Minibinder variants against a bacterial carboxymuconolactone decarboxylase family protein

The target was a bacterial protein of the carboxymuconolactone decarboxylase family. Its binding site was a mostly helical surface, with aromatic and aliphatic side chains among polar and charged ones.

Target sequence: MGSAYKPFSEAELERGRAMFLRIFGPDYGAELCEQLDQNDFNRQLMTRIAPEVWDQEVVDLKTMILCAIGIVTAARHDVGYFVRAGIHHGITREEMEAVIMLAGLEAGFPSAGEARRRLDEAYAAHQIMLDRLESDP

Starting binder, 87 residues: GKDKFNPEFLGWQIRIAIEFLEDMIAELSLSSDPEDKALEGQVREALGDLRVFQASDLSDPEIQAQANEAFNYVSELYVDFRARMAQ

Predicted structure:
Amino acid sequence: MGSAYKPFSEAELERGRAMFLRIFGPDYGAELCEQLDQNDFNRQLMTRIAPEVWDQEVVDLKTMILCAIGIVTAARHDVGYFVRAGIHHGITREEMEAVIMLAGLEAGFPSAGEARRRLDEAYAAHQIMLDRLESDP
Amino acid sequence: GKDKFNPEFLGWQIRIAIEFLEDMIAELSLSSDPEDKALEGQVREALGDLRVFQASDLSDPEIQAQANEAFNYVSELYVDFRARMAQ
Repeated sequence: MGSAYKPFSEAELERGRAMFLRIFGPDYGAELCEQLDQNDFNRQLMTRIAPEVWDQEVVDLKTMILCAIGIVTAARHDVGYFVRAGIHHGITREEMEAVIMLAGLEAGFPSAGEARRRLDEAYAAHQIMLDRLESDP
Repeated sequence: GKDKFNPEFLGWQIRIAIEFLEDMIAELSLSSDPEDKALEGQVREALGDLRVFQASDLSDPEIQAQANEAFNYVSELYVDFRARMAQ
């Protein structure tokens, strides 16, 4: 029982990687790509599934990131990844908190509380990454 | 240090895969086609495995390896699903 699955071309992998670096920045984006390049499902997510959404260029990237923060907050998923993307693109903590609070209003304030904890953790993780890059390029 | 593994990221990957499998089940359950029912059974089995990994210690290297193998199988199921739905 074979699969109709096709292997990933080098060009597909490079396009997916470029998209992640654009969204998350060259350092955090590279970390995410290394994690995604651990199995075929995540390679498919990186190279085929996610680009169908993120490469449309109908809505500007900062707006898409803020939308993602709101959606993930409302769904009570970990917003940290998109907070890291927001930091890279110069979205302020205040702006991201405003979107989290909107999601809290519309989907329940416990979701906003969880998201604020994840926001704090994402800022801490971002600082750890910056410190590492400064001491071990 | 230079630890390439991130248990939080693996948890995120498992959650995404579970959601994809749940979507596949929702669609396949609407069909009476025997081939779709067979695929549904495989998807339900993979979903059960991922839920076990979701509740496991994700810093355990053995869990990490098992989850990665399960992800390869999920990828095959997803491709098969897309082919079935594209008719």

All structures and binding effects described here were computed, and none was measured experimentally.

In the starting design, binder helix 1 laid Phe9 against target Leu32, Gln35, Leu36 and Tyr81. Binder Ile16, Ala17 and Phe20 from that helix joined Phe71, Val74 and Ser75 from helix 3 around target Phe41. Each variant was made from, and compared with, the best design so far, called the incumbent.

A17R/E76D reduced predicted binding, and the starting design stayed. Binder Ala17 had rested against target Phe41, while Glu76 in helix 3 only grazed target Ser3. The variant could not be placed reliably on the target. A long, charged arginine may not fit beside Phe41, but the two mutations were not separated.

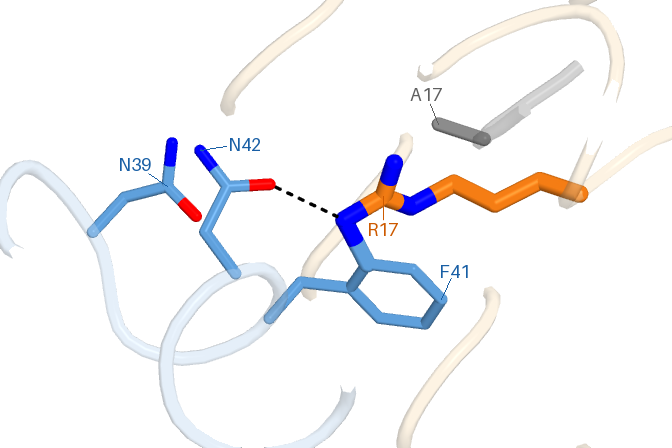
A17R with target Asn39, Phe41 and Asn42, showing the old side chain in gray, the new one in orange and target residues in blue. Here and below, any dashes link polar atoms that lie close in one sampled model; the description keeps to bonds found in a majority of the models.

Q13M, in helix 1, greatly increased predicted affinity and became the incumbent. The glutamine had hydrogen-bonded to the backbone of target Gln35. Methionine gave up that bond but stayed against target Asn42, and binder Asn68 gained contact with target Gln38. A flexible, nonpolar chain probably suited the nearby target leucines better than an amide did.

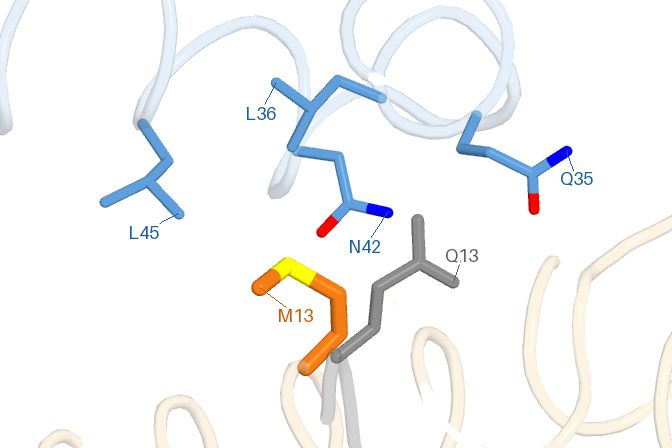
Q13M with target Gln35, Leu36, Asn42 and Leu45.

With W12H, predicted binding improved, and the mutation was kept. Both rings lay against target Tyr81 from helix 1. Binder Met13 now reached target Phe41, binder Ser75 bonded to the backbone of target Asp40, and binder Glu8 no longer sat near the like charge of target Asp78, although the new Gln38 contact lapsed. The smaller ring may have let the helices settle more favorably.

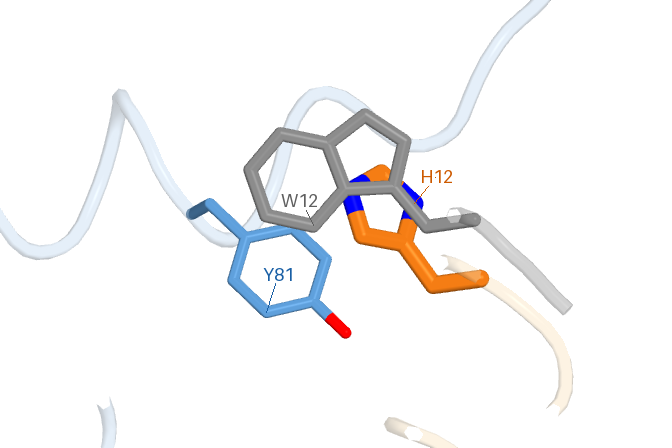
W12H beside target Tyr81.

N6T left predicted binding essentially unchanged and was not kept. This binder loop position retained its backbone hydrogen bond to target Gln35, and threonine added another. Binder Phe5 also met Gln35, but bonds from binder Lys4 to Gln35 and binder Glu19 to target His77 disappeared, perhaps offsetting the gains.

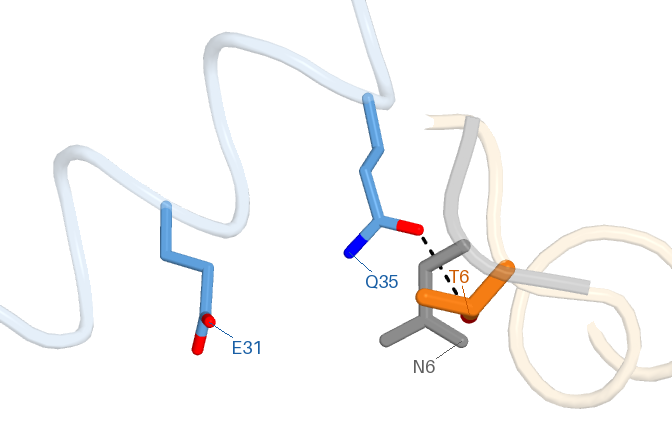
N6T with target Glu31 and Gln35.

F5A/N68R sharply decreased predicted affinity and was discarded. Phe5 in the binder loop had leaned on target Gln38, and Asn68 in helix 3 had hydrogen-bonded to target Asn39. No dependable model of the complex emerged. Either losing the ring or crowding a short polar contact with arginine could have been responsible.

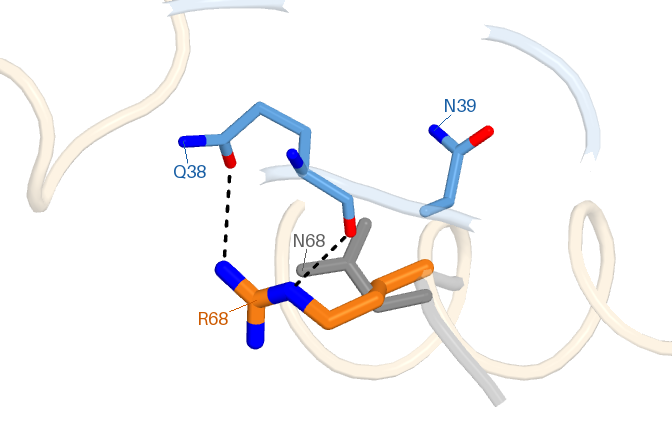
N68R with target Gln38 and Asn39.

N6S made no appreciable difference to predicted binding, so the incumbent stood. Serine lost the asparagine's packing against target Gln35 but preserved the backbone hydrogen bond, suggesting that this packing contributed little.

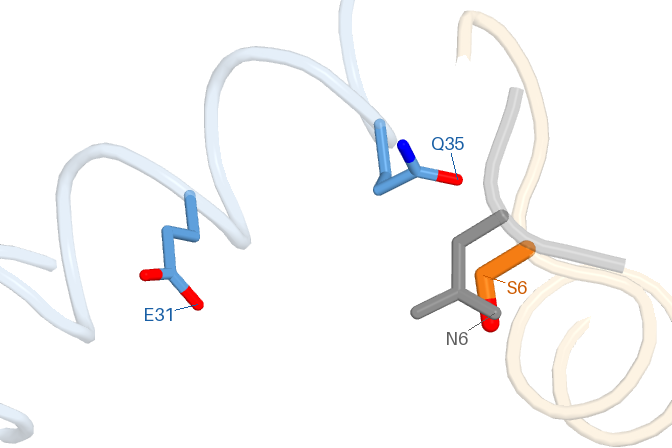
N6S with target Glu31 and Gln35.

Predicted affinity decreased with H12V, and histidine stayed. Valine made no persistent contact with the target, leaving Tyr81 without this partner, and binder Met13 and Ile16 both came away from target Phe41. A short, branched side chain apparently could not span the gap that either ring had bridged.

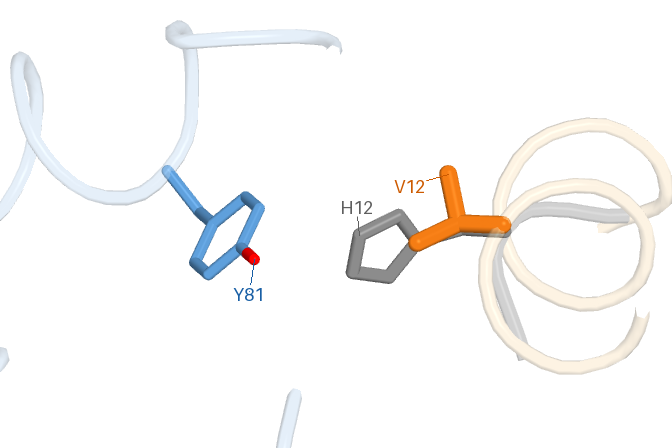
H12V beside target Tyr81.

E19N, in helix 1, reduced predicted binding and was dropped. Glutamate had hydrogen-bonded to target His77, which the shorter asparagine scarcely reached. Binder Arg15 also lost its bond to His77, so the cost may have come partly through this neighbor.

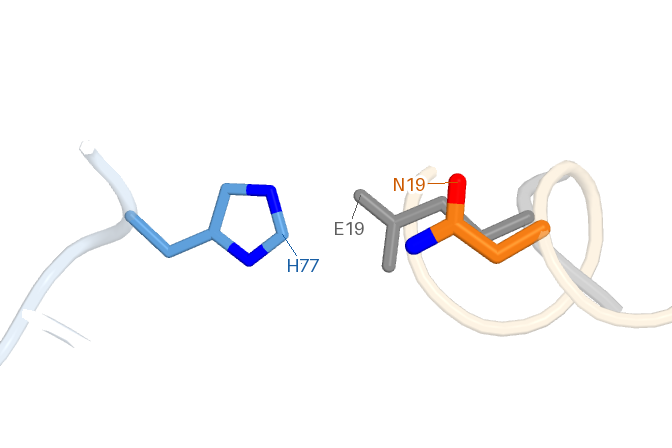
E19N beside target His77.

K4T left predicted affinity about level and was not adopted. The backbone hydrogen bond from this binder loop position to target Gln35 gave way to a glancing contact, which suggested that the bond was dispensable.

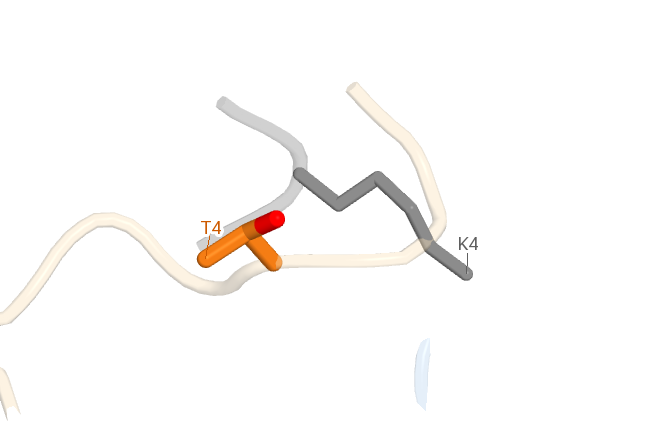
K4T, with the old binder overlaid on the new pose and no target residue near enough to draw.

R82P caused a large decrease in predicted affinity and was rejected. Arg82 in binder helix 3 had formed a salt bridge with target Glu52, whereas proline only brushed target Arg48. Binder Glu8 also returned to the vicinity of target Asp78. Proline lacks a backbone amide hydrogen, so it may have disturbed the helix as well as removing the charge pair.

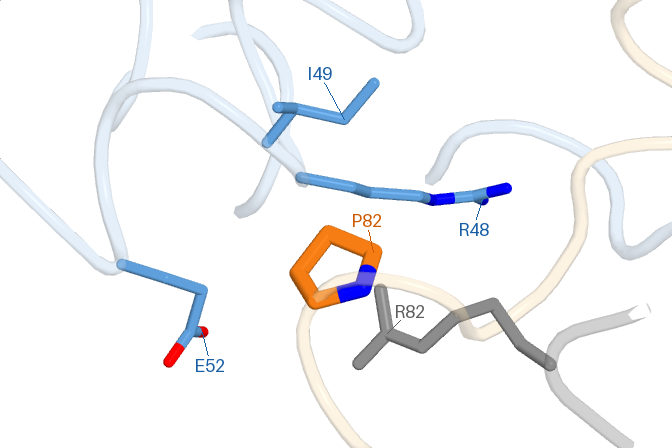
R82P with target Arg48, Ile49 and Glu52, the old binder overlaid on the new pose.

With N6Y, predicted binding was greatly reduced, and asparagine stayed. Tyrosine kept the backbone bond to target Gln35, lay against target Tyr28, Glu31 and Leu32, and hydrogen-bonded to Glu31. Binder Ile16 gained target Leu45, but binder Met13 lost both Phe41 and Leu45, and binder Asn68 lost its packing with target Asn39. The bulky ring may have won peripheral contacts by shifting the binder off more valuable central ones.

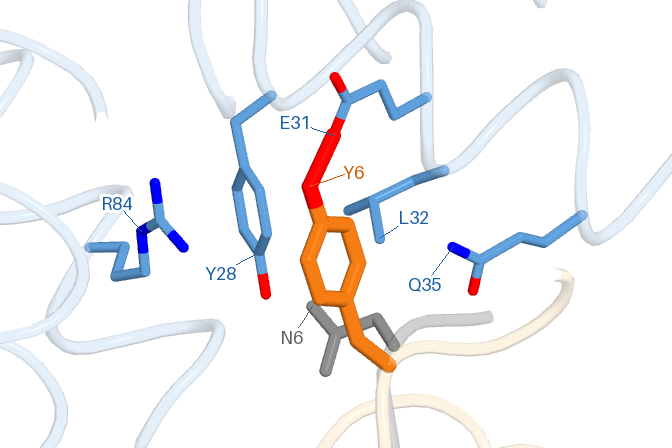
N6Y with target Tyr28, Glu31, Leu32, Gln35 and Arg84, the old binder overlaid on the new pose.

E19S/E76S left predicted binding much the same and was not carried forward. Neither serine held a target contact, so the Glu19 bond to target His77 vanished along with Glu76's faint contacts with target Met1 and Ser3. Binder Arg15 lost its packing with His77 but kept its hydrogen bond. That surviving bond might explain the contrast with E19N, though the second mutation clouded the comparison.

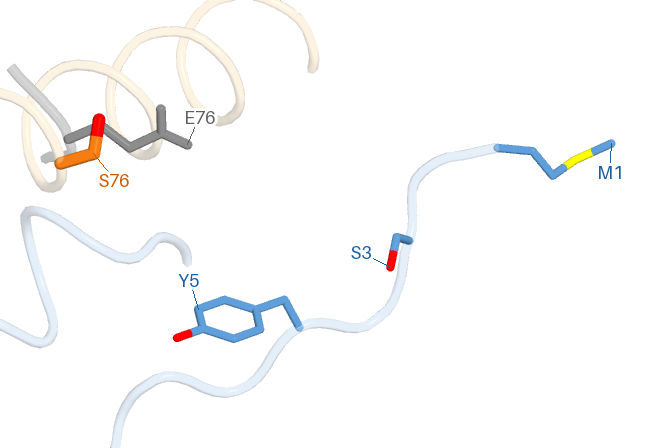
E76S with target Met1, Ser3 and Tyr5.

Predicted affinity held steady with E76M, leaving the incumbent in place. Marginal contacts with target Met1 and Ser3 were exchanged for an equally marginal one with Tyr5. The position seemed too peripheral for a hydrophobic side chain to help.

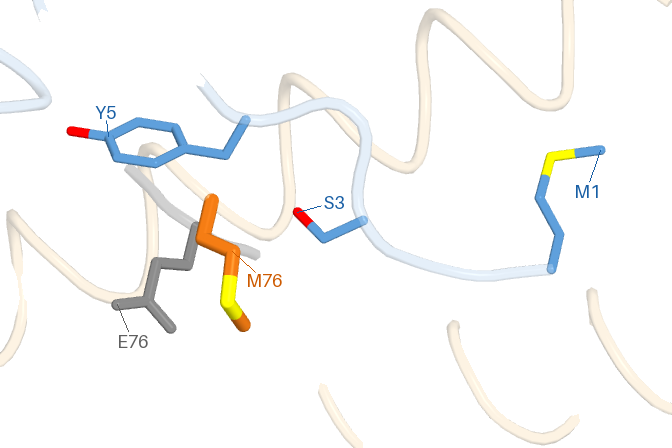
E76M with target Met1, Ser3 and Tyr5.

F71M, in helix 3, increased predicted affinity and gave a new incumbent. Methionine touched target Asn39 and Phe41 just as phenylalanine had, while binder Ser75 gained a backbone hydrogen bond to target Gln44. Replacing a rigid ring with a flexible chain may have eased the helix into a closer fit.

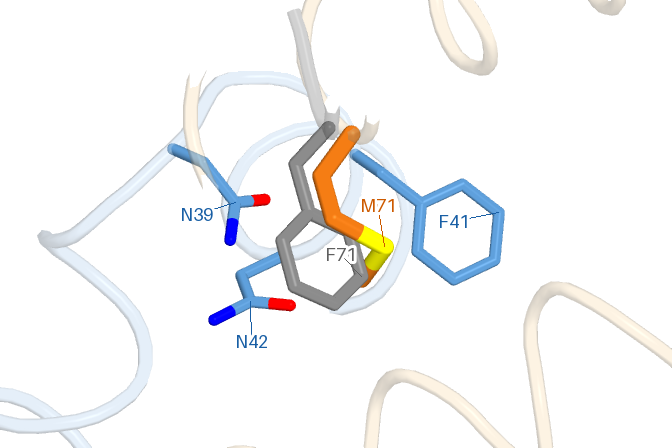
F71M with target Asn39, Phe41 and Asn42.

K4S had no clear effect on predicted binding and was set aside. Like threonine, serine lost the backbone bond to target Gln35 and only skimmed that residue, again pointing to a tolerant position.

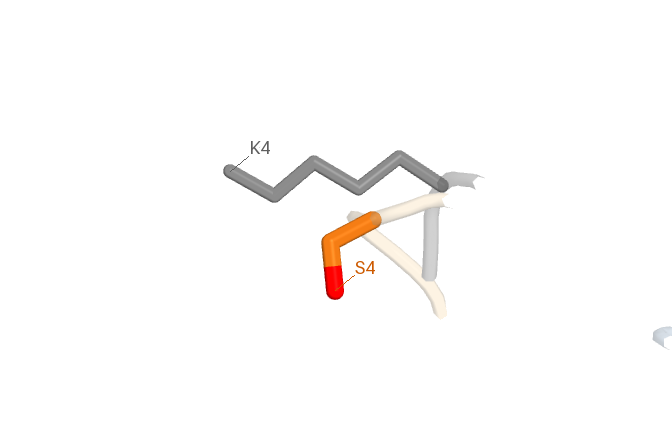
K4S, with no target residue near enough to draw.

F5Q/H12N improved predicted binding, and both mutations were carried forward. Binder Gln5 maintained the loop's contact with target Gln38, while binder Asn12 replaced ring packing on target Tyr81 with a hydrogen bond. An amide can pair with a tyrosine hydroxyl as valine cannot, but the gain could not be assigned to either mutation alone.

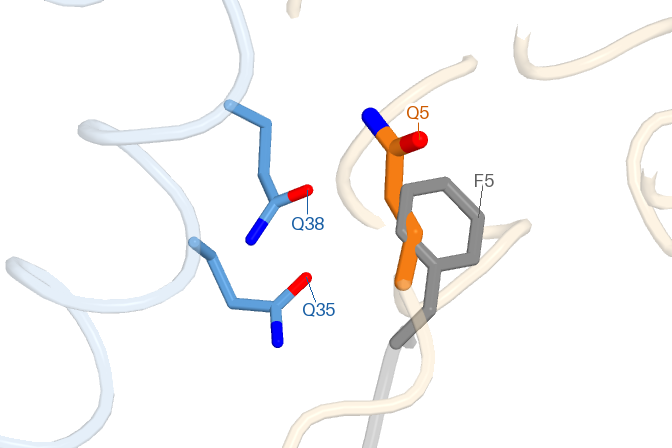
F5Q with target Gln35 and Gln38.

M13L/Y78H decreased predicted affinity and was not kept. Binder Met13 had contacted target Leu36, Phe41, Asn42 and Leu45, and the branched leucine retained only Leu36 and Asn42. In helix 3, Tyr78 had covered target Gln44 and Ile49, whereas histidine just grazed Gln44. Binder Met71 also lost Phe41. Despite some new contacts elsewhere, thinner hydrophobic packing was a plausible cause, with either mutation possibly contributing.

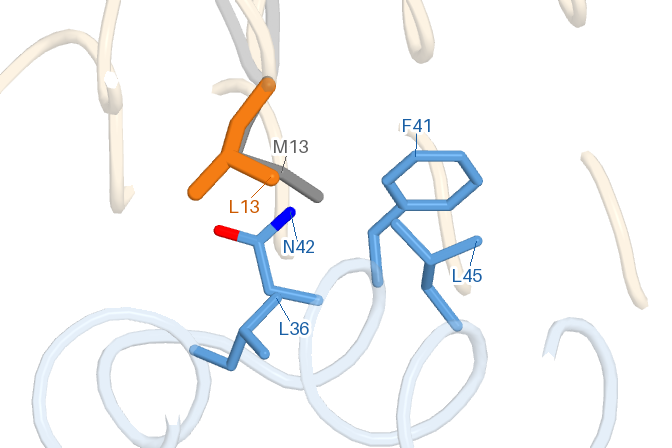
M13L with target Leu36, Phe41, Asn42 and Leu45.

For R15S/A17M, both in helix 1, predicted affinity decreased steeply, and the incumbent remained. Serine lost the arginine's hydrogen bond and packing with target His77, although binder Glu19 bonded to it instead. Binder Met17 still touched target Phe41, and binder Tyr78 now did too, but Met13 and Ile16 lost that ring. Crowding at Phe41, loss of the arginine, or both could account for the result.

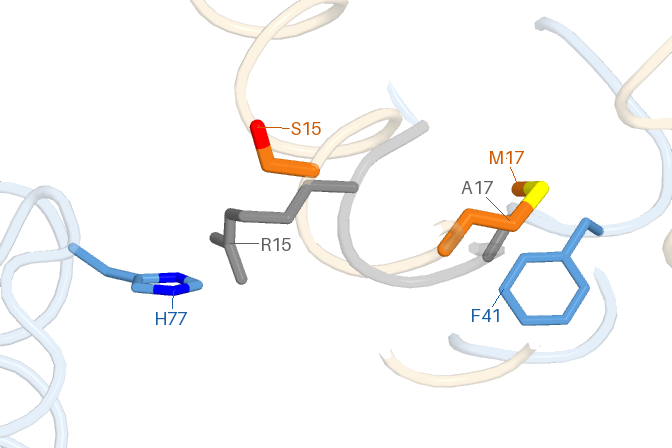
R15S/A17M with target Phe41 and His77.

The best design overall carried F5Q/W12N/Q13M/F71M, and its predicted binding was greatly improved over the start, with a confidently modelled interface.

Final sequence: GKDKQNPEFLGNMIRIAIEFLEDMIAELSLSSDPEDKALEGQVREALGDLRVFQASDLSDPEIQAQANEAMNYVSELYVDFRARMAQ

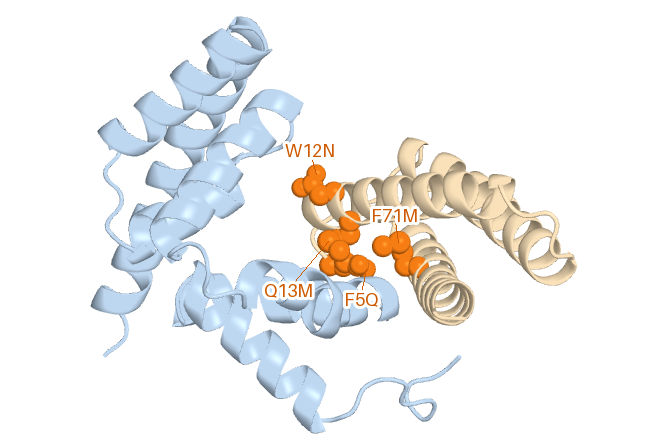
The final complex, with the target in pale blue, the binder in pale orange and side chains that differ from the start as orange spheres.

Taken together, the predictions favored a close, uncrowded hydrophobic fit around target Phe41 and its neighbors Leu36, Leu45 and Ile49. Flexible methionines at binder positions 13 and 71 had the clearest support, within a surface also formed by Phe9, Ile16, Ala17, Phe20, Val74 and Tyr78. Every variant in which position 13 was seen to lose Phe41 fared worse. Around this center, the favored binder offered Arg82 to target Glu52, Arg15 to target His77, Asn68 to target Asn39, and Ser75 to target Asp40 and Gln44. Position 12 did best with a modest polar side chain able to reach target Tyr81, namely histidine, or asparagine alongside Gln5.

Binder positions 4 and 76 tolerated the substitutions tried on their own, and position 6 accepted small polar residues. The predictions disfavored tyrosine at 6, valine at 12, asparagine at 19 and proline at 82. On the evidence of paired mutations only, they also argued against enlarging Ala17 or Asn68 and against shortening Arg15 or Tyr78. Extra contacts at the rim were not favored when they came at the expense of packing around target Phe41.